# Recognition of the toxin RelE by a nanobody

The surface that the nanobody covered on RelE, an addiction module toxin from Bacteroidota, was largely helical, with adjoining loops and part of a strand. It offered nonpolar side chains and exposed backbone among polar and charged residues.

Target sequence: MRVHLIKRQTIELFVAKNARGRSSFQNWLTVVKFADWNKPEDIRKTFGAADLLGNGSERVVFDLGGNNYRLICKYVFGERQVHLFVCWIGTHAEYDKLCADNQQYNINSY

Starting nanobody: EVQLVESGGGLVQPGGSLTLSCAASGSISSFYLMAWYRQAPGKKRELVAGISSSGRTGYMDSVKGRFTISRDNAKNSVYLQMNSLRAEDTAVYYCAAIYSEDSFPRFYWGQGTLVTVSS

In silico complex, binder last:
């Protein structure tokens, strides 16, 4: 199934404020544009470092910018396409703090 | 290691056509994506068109209906047919091969071929 990225503009706004990550996020956008996912495990075949979160969250964490950034998305496998919602973007250090508070499963900044 | 060599760039009048070619040193079916990018002077490099290993294609909005990406696996080549060319299509065009199995997507680039659209 094709991937429908929702709230793509949040990535563009983040990149405008964080120019160091621009190429990595643009590359991620390109790879996602051509993705064909039928189940959550397919995400990890496309992005080997992706972390499928547990606890029924239906969330995945992407590692971008040579480990400088983290992107949390929620996925919904529909009948014809996968909906991918941007939930949170931040630095690796901000993500570690988020995880220390167990917020990675629930945070939704957008 | 993969090597990519573009050809087919040149000077063309508005409304004209060009075919860009990209020859790869290895099998193109082994990559996640083969793509054409372009970079105009003072602009960021941008995706123009892509073709996946399964043959799925995608285009940027401004070239849809004018440009067609295709591939020939036997020749390890990817093509960009550019029709109804406009001055805004003037750029250096780059072939890219994208490998996605690592932690980060890995991009391999050709040297580029110049397309100039001018009367």
């Amino acid at each position: 199934m094709r991937v429908h990225l929702i709230k793509r503009q949040t990535i563009e706004l983040f990149v405008a404020k964080n120019a160091r990550g621009r190429s990595s996020f643009q590359n991620w956008l390109t790879v996602v544009k051509f993705a064909d996912w039928n189940k959550p495990e397919d995400i990890r075949k496309t992005f080997g470092a992706a972390d499928l979160l547990g606890n029924g969250s239906e969330r995945v964490v992407f590692d971008l910018g040579g480990n400088n950034y983290r992107l949390i998305c929620k996925y919904v496998f529909g009948e014809r396409q996968v909906h991918l919602f941007v939930c949170w973007i931040g630095t690796h250090a901000e993500y570690d703090k988020l995880c220390a508070d167990n917020q990675q499963y629930n945070i939704n900044s957008y | 290691e993969v090597q990519l060599v573009e050809s087919g760039g040149g000077l063309v009048q508005p409304g004209g056509s060009l075919t860009l070619s990209c020859a790869a040193s290895g099998s193109i079916s082994s990559f996640y994506l083969m793509a054409w990018y372009r970079q105009a002077p003072g602009k960021k490099r941008e995706l123009v068109a892509g073709i996946s290993s399964s043959g799925r294609t995608g285009y940027m909005d401004s070239v849809k209906g004018r440009f067609t990406i295709s591939r020939d696996n036997a020749k390890n080549s990817v093509y960009l047919q550019m029709n109804s060319l406009r001055a805004e299509d003037t750029a250096v065009y780059y072939c890219a091969a994208i490998y996605s199995e690592d932690s980060f997507p890995r991009f391999y680039w050709g040297q580029g071929t110049l397309v100039t659209v001018s009367s």

Numbering runs sequentially along each chain, not by an antibody scheme. The binder's CDR1 loop lay over target Val31 and Phe34, CDR2 reached Arg2 and Ala35, and CDR3 met Asn27, Phe47 and Asp63. All structures and outcomes were predicted by computer, not measured. Each mutant was made from, and compared with, the best design so far, called the template.

1. Y32F+R56E changed CDR1 and CDR2 together. Binder Tyr32 had rested on target Val31, Phe34 and Thr46 and hydrogen-bonded to the backbone of Val31, Phe34 and Ala35. Binder Arg56 had lain against target Arg2 and bonded to the Ala35 backbone. Predicted binding was greatly reduced. No reliable pose emerged, and this pair alone could not assign blame.

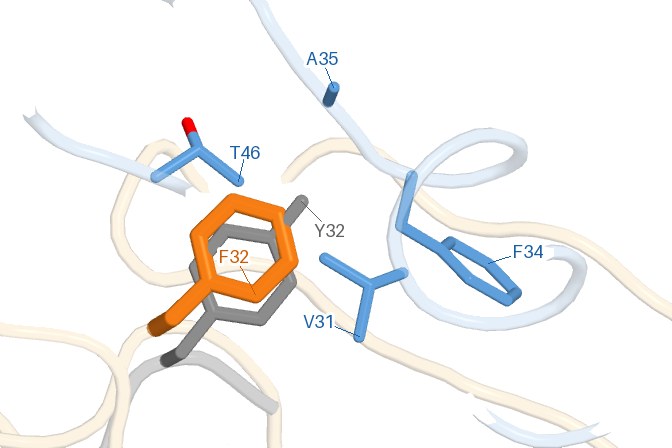
Y32F near target Val31, Phe34, Ala35 and Thr46, with the old side chain gray, the new one orange and target residues blue. Each close-up shows one of several predicted models, with close polar atoms joined by dashes; the discussion ignores those that don't recur across predictions.

2. Y32E+Y59V replaced the same tyrosine, together with CDR2 Tyr59, which had only grazed target Lys33. The modelled interaction became far weaker, with no dependable pose. A carboxylate probably suited the nonpolar patch poorly, although the valine may have contributed.

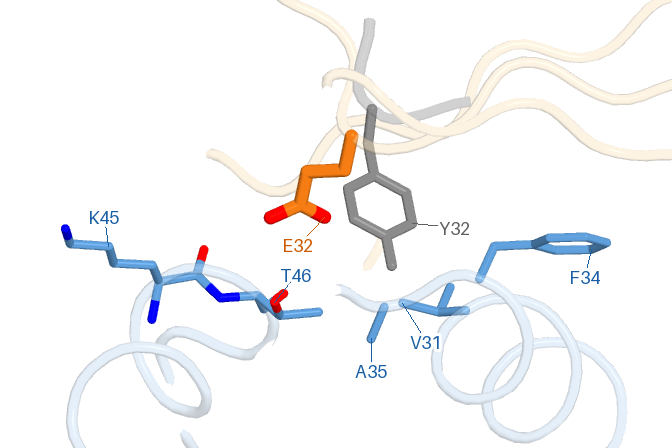
Y32E beside target Val31, Phe34, Ala35 and Thr46.

3. Y32F alone removed the hydroxyl from the tyrosine that had bonded to the target backbone. Predicted binding was essentially unchanged, and the template was kept. Phenylalanine lost the hydrogen bonds but lay against target Val31, Phe34, Ala35 and Thr46, suggesting that the ring mattered more than the hydroxyl.

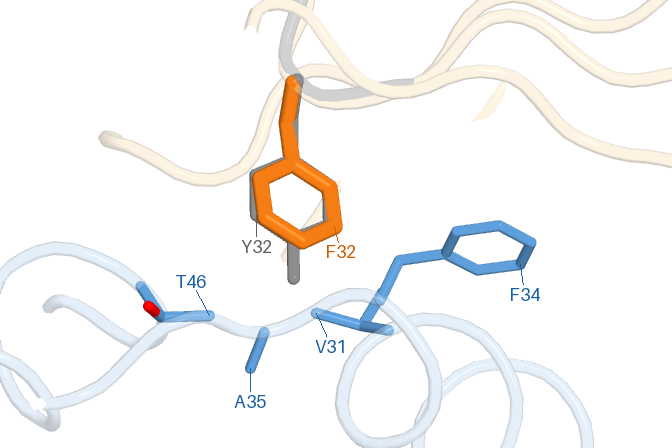
Y32F with target Val31, Phe34, Ala35 and Thr46.

4. R56D reversed the charge of the binder residue that touched target Arg2 and bonded to Ala35. It was predicted to weaken binding severely, and the nanobody could not be placed with confidence. Although an acid beside Arg2 looked complementary, arginine's reach and backbone bond apparently outweighed any repulsion.

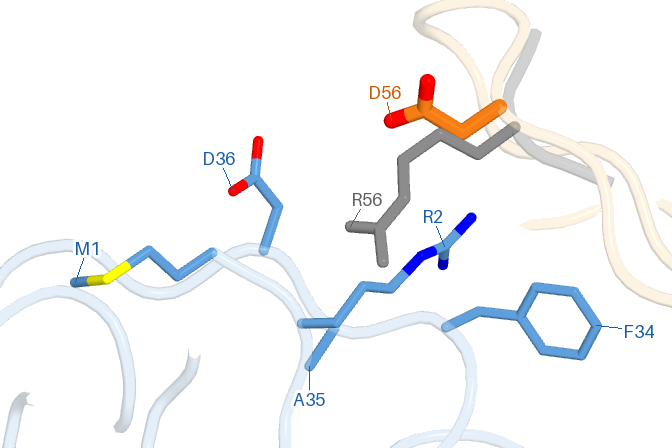
R56D near target Arg2, Phe34, Ala35 and Asp36.

5. Y32W+P105A enlarged the ring over target Phe34 and replaced CDR3 Pro105, which had nestled against target Val31 and Phe47. Predicted binding fell steeply, leaving no credible pose. Crowding by tryptophan or loss of proline's packing and rigidity could each have been responsible.

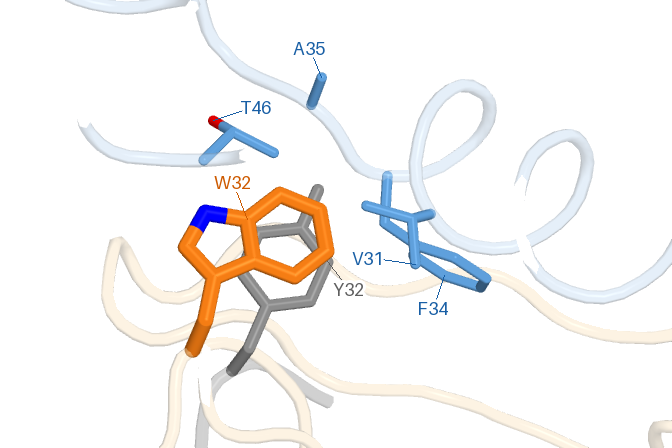
Y32W with target Val31, Phe34, Ala35 and Thr46.

6. G50D gave a side chain to a CDR2 glycine that had just brushed target Phe34. The modelled interaction was much weaker, and its geometry uncertain. There may have been too little room for aspartate, or too little water to solvate its charge.

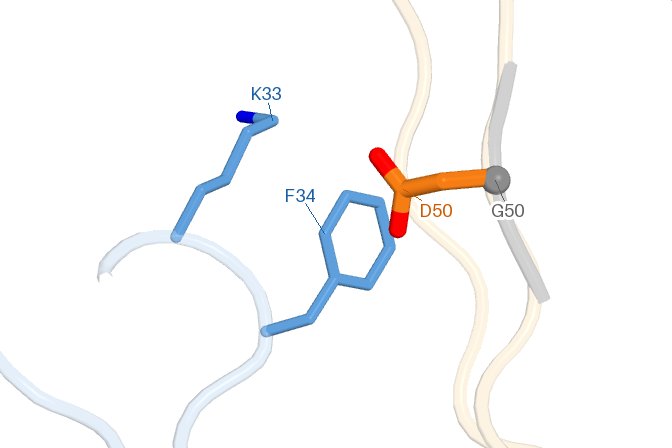
G50D laid onto the earlier design's pose, near target Lys33 and Phe34.

7. S100T added a methyl group to a CDR3 serine in faint contact with target Lys45, Thr46 and Gly48. Predicted binding improved, and this mutant became the template. Threonine only skimmed target Val31, Lys45 and Thr46, so the contacts did not explain the gain.

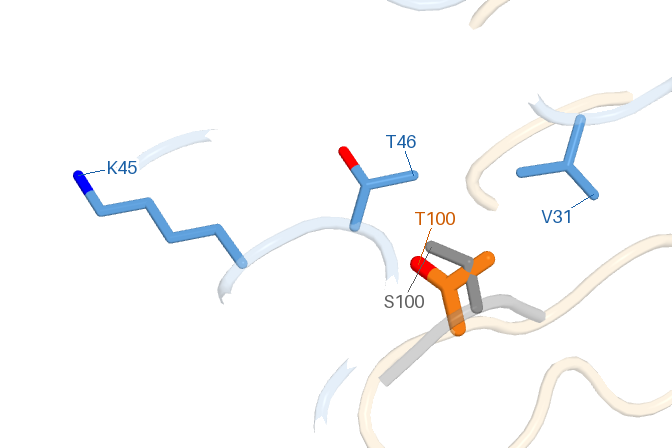
S100T beside target Val31, Lys45 and Thr46.

8. T100N exchanged that lightly touching threonine for asparagine. The replacement was predicted to weaken binding, although it made a hydrogen bond to the backbone of target Thr46. Threonine's branched shape may have supported the loop better than either serine or asparagine.

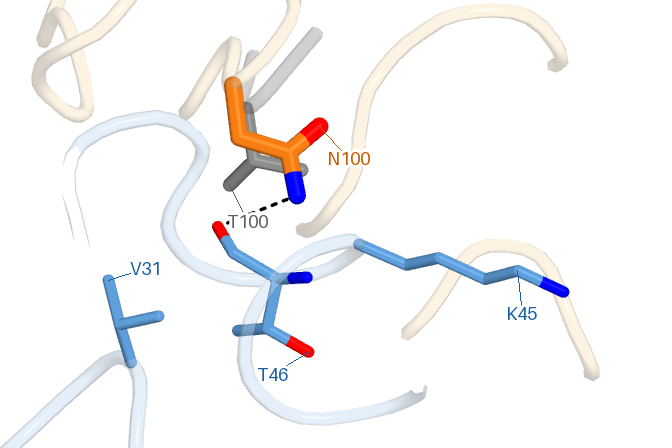
T100N beside target Val31, Lys45 and Thr46.

9. R56K+F107D altered the arginine contacting target Arg2 and Ala35, along with CDR3 Phe107, which had leaned on target Asn27. Predicted binding was sharply reduced, and no trustworthy pose remained. Loss of the guanidinium group, the ring or both could have accounted for it.

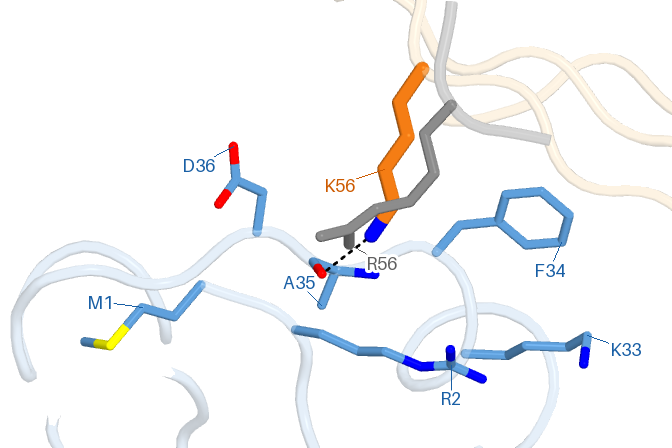
R56K near target Arg2, Phe34, Ala35 and Asp36.

10. F107D alone replaced the ring on target Asn27 with a small acid. The modelled interaction became far weaker. Aspartate touched Asn27 and hydrogen-bonded to it, but the nanobody shifted. Binder Thr100 and Phe104 gained contacts, while Tyr32 lost its packing on target Phe34 and its bonds to Val31 and Ala35. The ring at 107 probably helped to seat the whole binder.

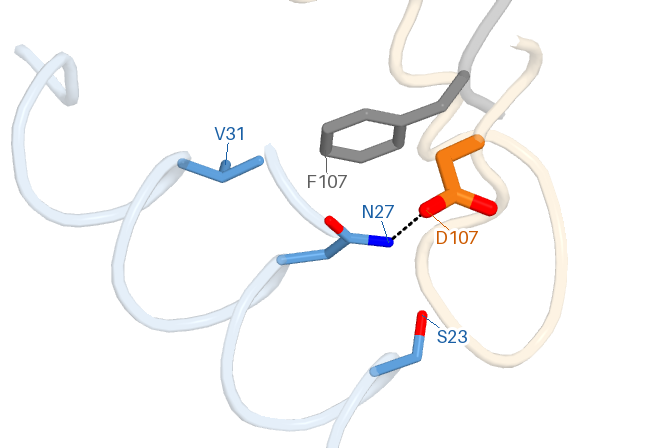
F107D with target Ser23, Asn27 and Val31.

11. R56N put a shorter, neutral side chain where arginine had met target Arg2 and Ala35. Predicted binding was reduced. Asparagine still touched Arg2 and bonded to the backbone of Phe34 and Ala35, so the contacts gave no clear explanation. The milder loss than with aspartate hinted that negative charge was especially unwelcome.

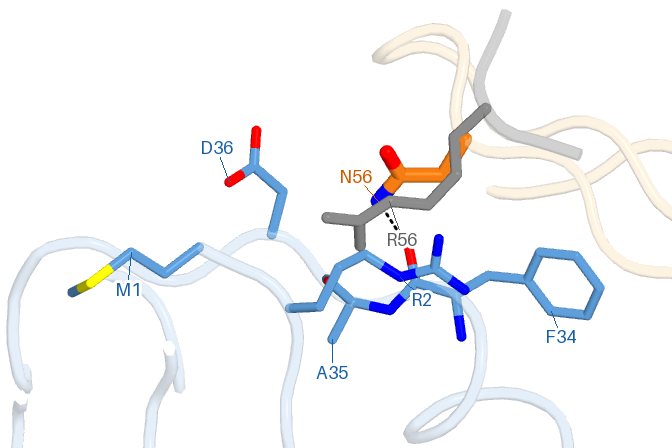
R56N near target Arg2, Phe34, Ala35 and Asp36.

12. Y32F+S52T changed the backbone-bonding tyrosine over target Val31 and Phe34, and CDR2 Ser52, which had no persistent target contact. The modelled interaction grew stronger, and both replacements entered the template. Binder Phe32 covered target Val31, Phe34 and Ala35, Thr52 now met Phe34, and Arg56 gained packing and a backbone bond there. Since Y32F had been neutral on an earlier template, threonine was the likelier contributor, though it was never tested alone.

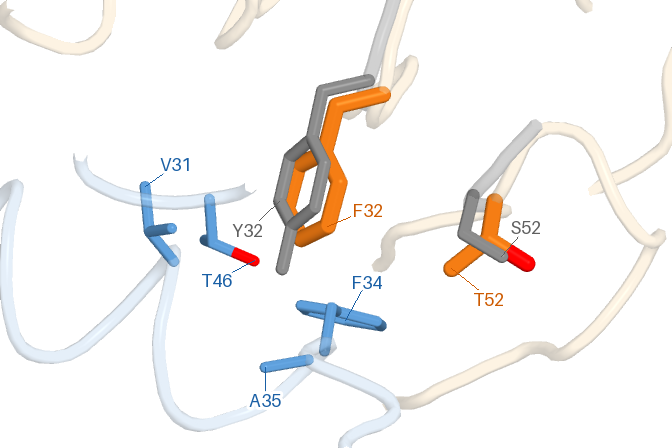
Y32F+S52T with target Val31, Phe34, Ala35 and Thr46.

13. Y99S removed a CDR3 ring that made no lasting contact with the target. It was predicted to strengthen binding and was carried forward. Serine made no lasting contact either, so any benefit was presumably indirect, perhaps through loop conformation.

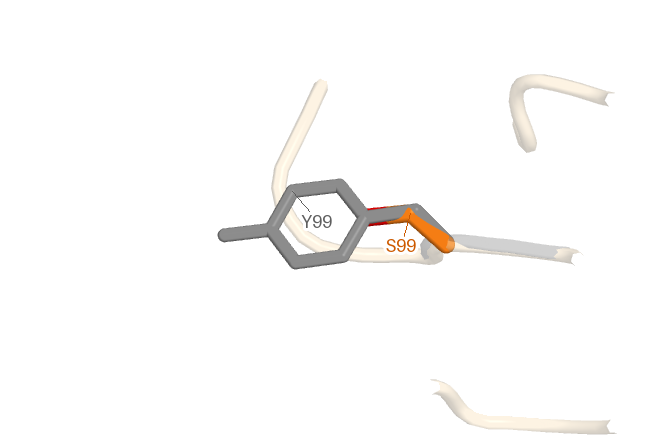
Y99S, with no target residue close enough to be drawn.

14. T52F placed a large ring where binder threonine had touched target Phe34. Predicted binding dropped greatly, and no convincing pose was found. The space probably accommodated serine or threonine but not a phenyl group.

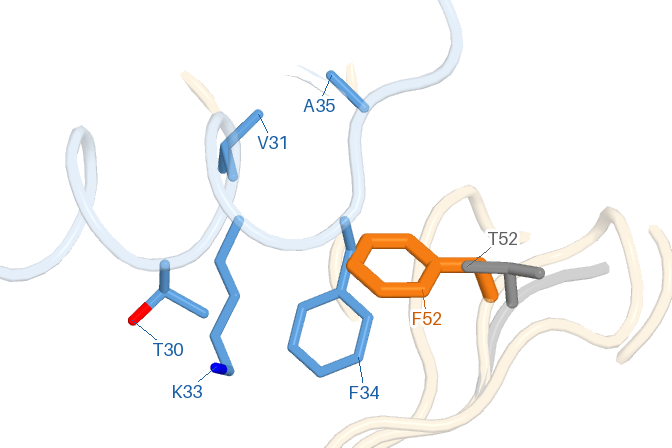
T52F laid onto the earlier design's pose, near target Thr30, Lys33 and Phe34.

15. F107N substituted a neutral amide for the ring, which in this template rested on target Asn27 and Val31. A far weaker modelled interaction followed. Asparagine hydrogen-bonded to Asn27, but despite gains elsewhere, binder Phe32, Lys44 and Leu47 lost their packing on target Ala35, Arg22 and Thr30, respectively. A polar bond seemed a poor substitute for broad nonpolar contact.

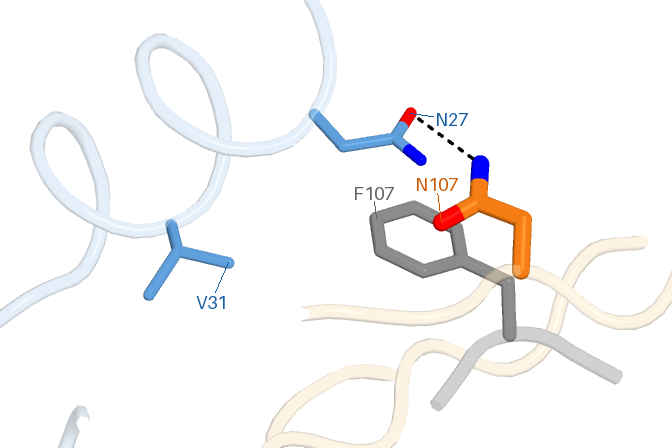
F107N with target Ser23, Asn27 and Val31.

16. F107D replaced the same ring over target Asn27 and Val31, now in the updated template. Predicted binding was again greatly reduced. Aspartate touched only Asn27, and the nanobody moved, bringing its Ile98 against target Asn27 and Thr30 but losing the same packing as with F107N. The shared outcome pointed to the missing ring more than to charge.

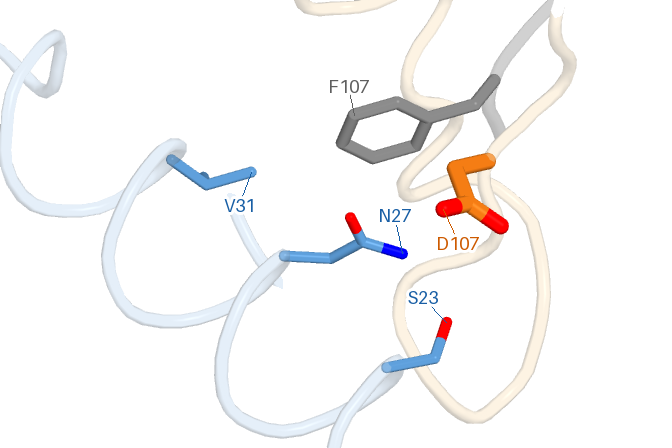
F107D near target Ser23, Asn27 and Val31.

17. L33K introduced a charge at a CDR1 leucine that had pressed against target Phe34. The modelled interaction weakened drastically, leaving the pose unresolved. Burying an ammonium group in this nonpolar cluster was probably costly.

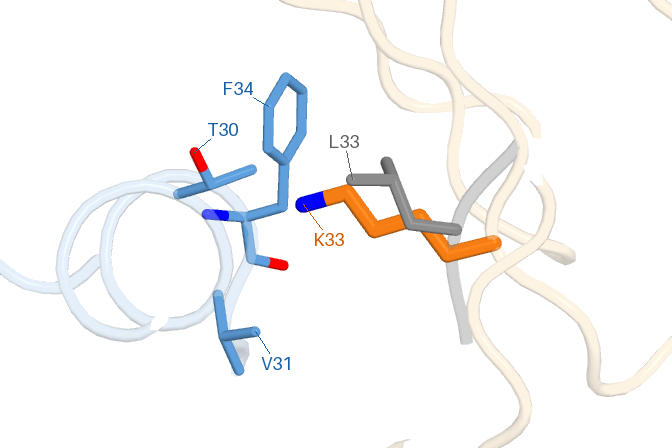
L33K laid onto the earlier design's pose, near target Thr30, Val31 and Phe34.

18. F104Y added a hydroxyl to the CDR3 ring lying on target Ala49 and Asp63. Predicted binding stayed about the same, and the replacement was not adopted. Tyrosine preserved that packing and hydrogen-bonded to Asp63, perhaps only repaying the cost of displacing water.

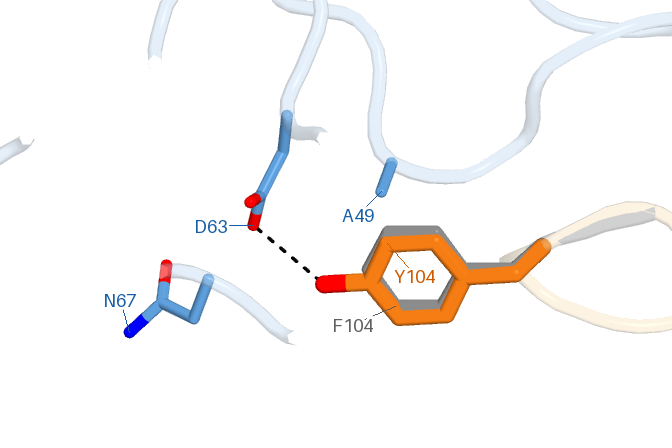
F104Y beside target Ala49, Asp63 and Asn67.

The best design was mutant 13, carrying Y32F+S52T+Y99S+S100T. Its predicted binding was far stronger than that of the starting nanobody, and its interface was modelled with confidence.

Final nanobody: EVQLVESGGGLVQPGGSLTLSCAASGSISSFFLMAWYRQAPGKKRELVAGITSSGRTGYMDSVKGRFTISRDNAKNSVYLQMNSLRAEDTAVYYCAAISTEDSFPRFYWGQGTLVTVSS

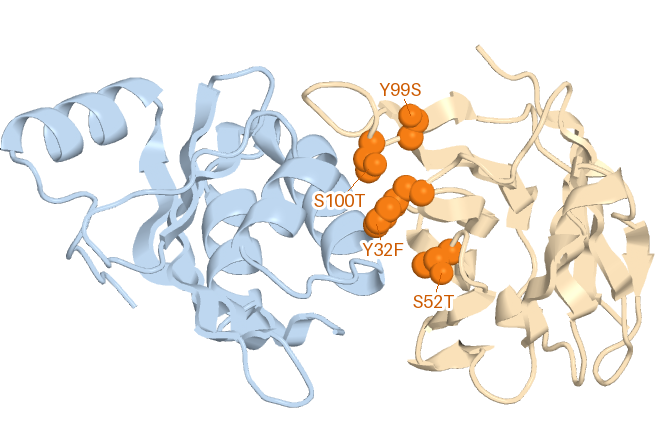
The whole final complex, with the target pale blue, the binder pale orange and side chains that differ from the start as orange spheres.

The predictions favored a close, largely nonpolar fit around target Val31 and Phe34. On the binder, this meant phenylalanine or tyrosine at 32, leucine at 33, a compact threonine at 52 and glycine kept at 50. Arginine was preferred at 56, where it bonded to the target backbone despite the nearby Arg2. In CDR3, the predictions favored phenylalanine at 107 over target Asn27 and Val31, threonine at 100 and serine at 99, with either phenylalanine or tyrosine at 104. Binder Pro105 also sat in the interface, but was never changed alone.

The changes to avoid, by these predictions, were charges beside target Phe34, an acid at binder position 56, bulk at 52 and small polar residues at 107. An added hydrogen bond was not in itself enough to improve predicted binding.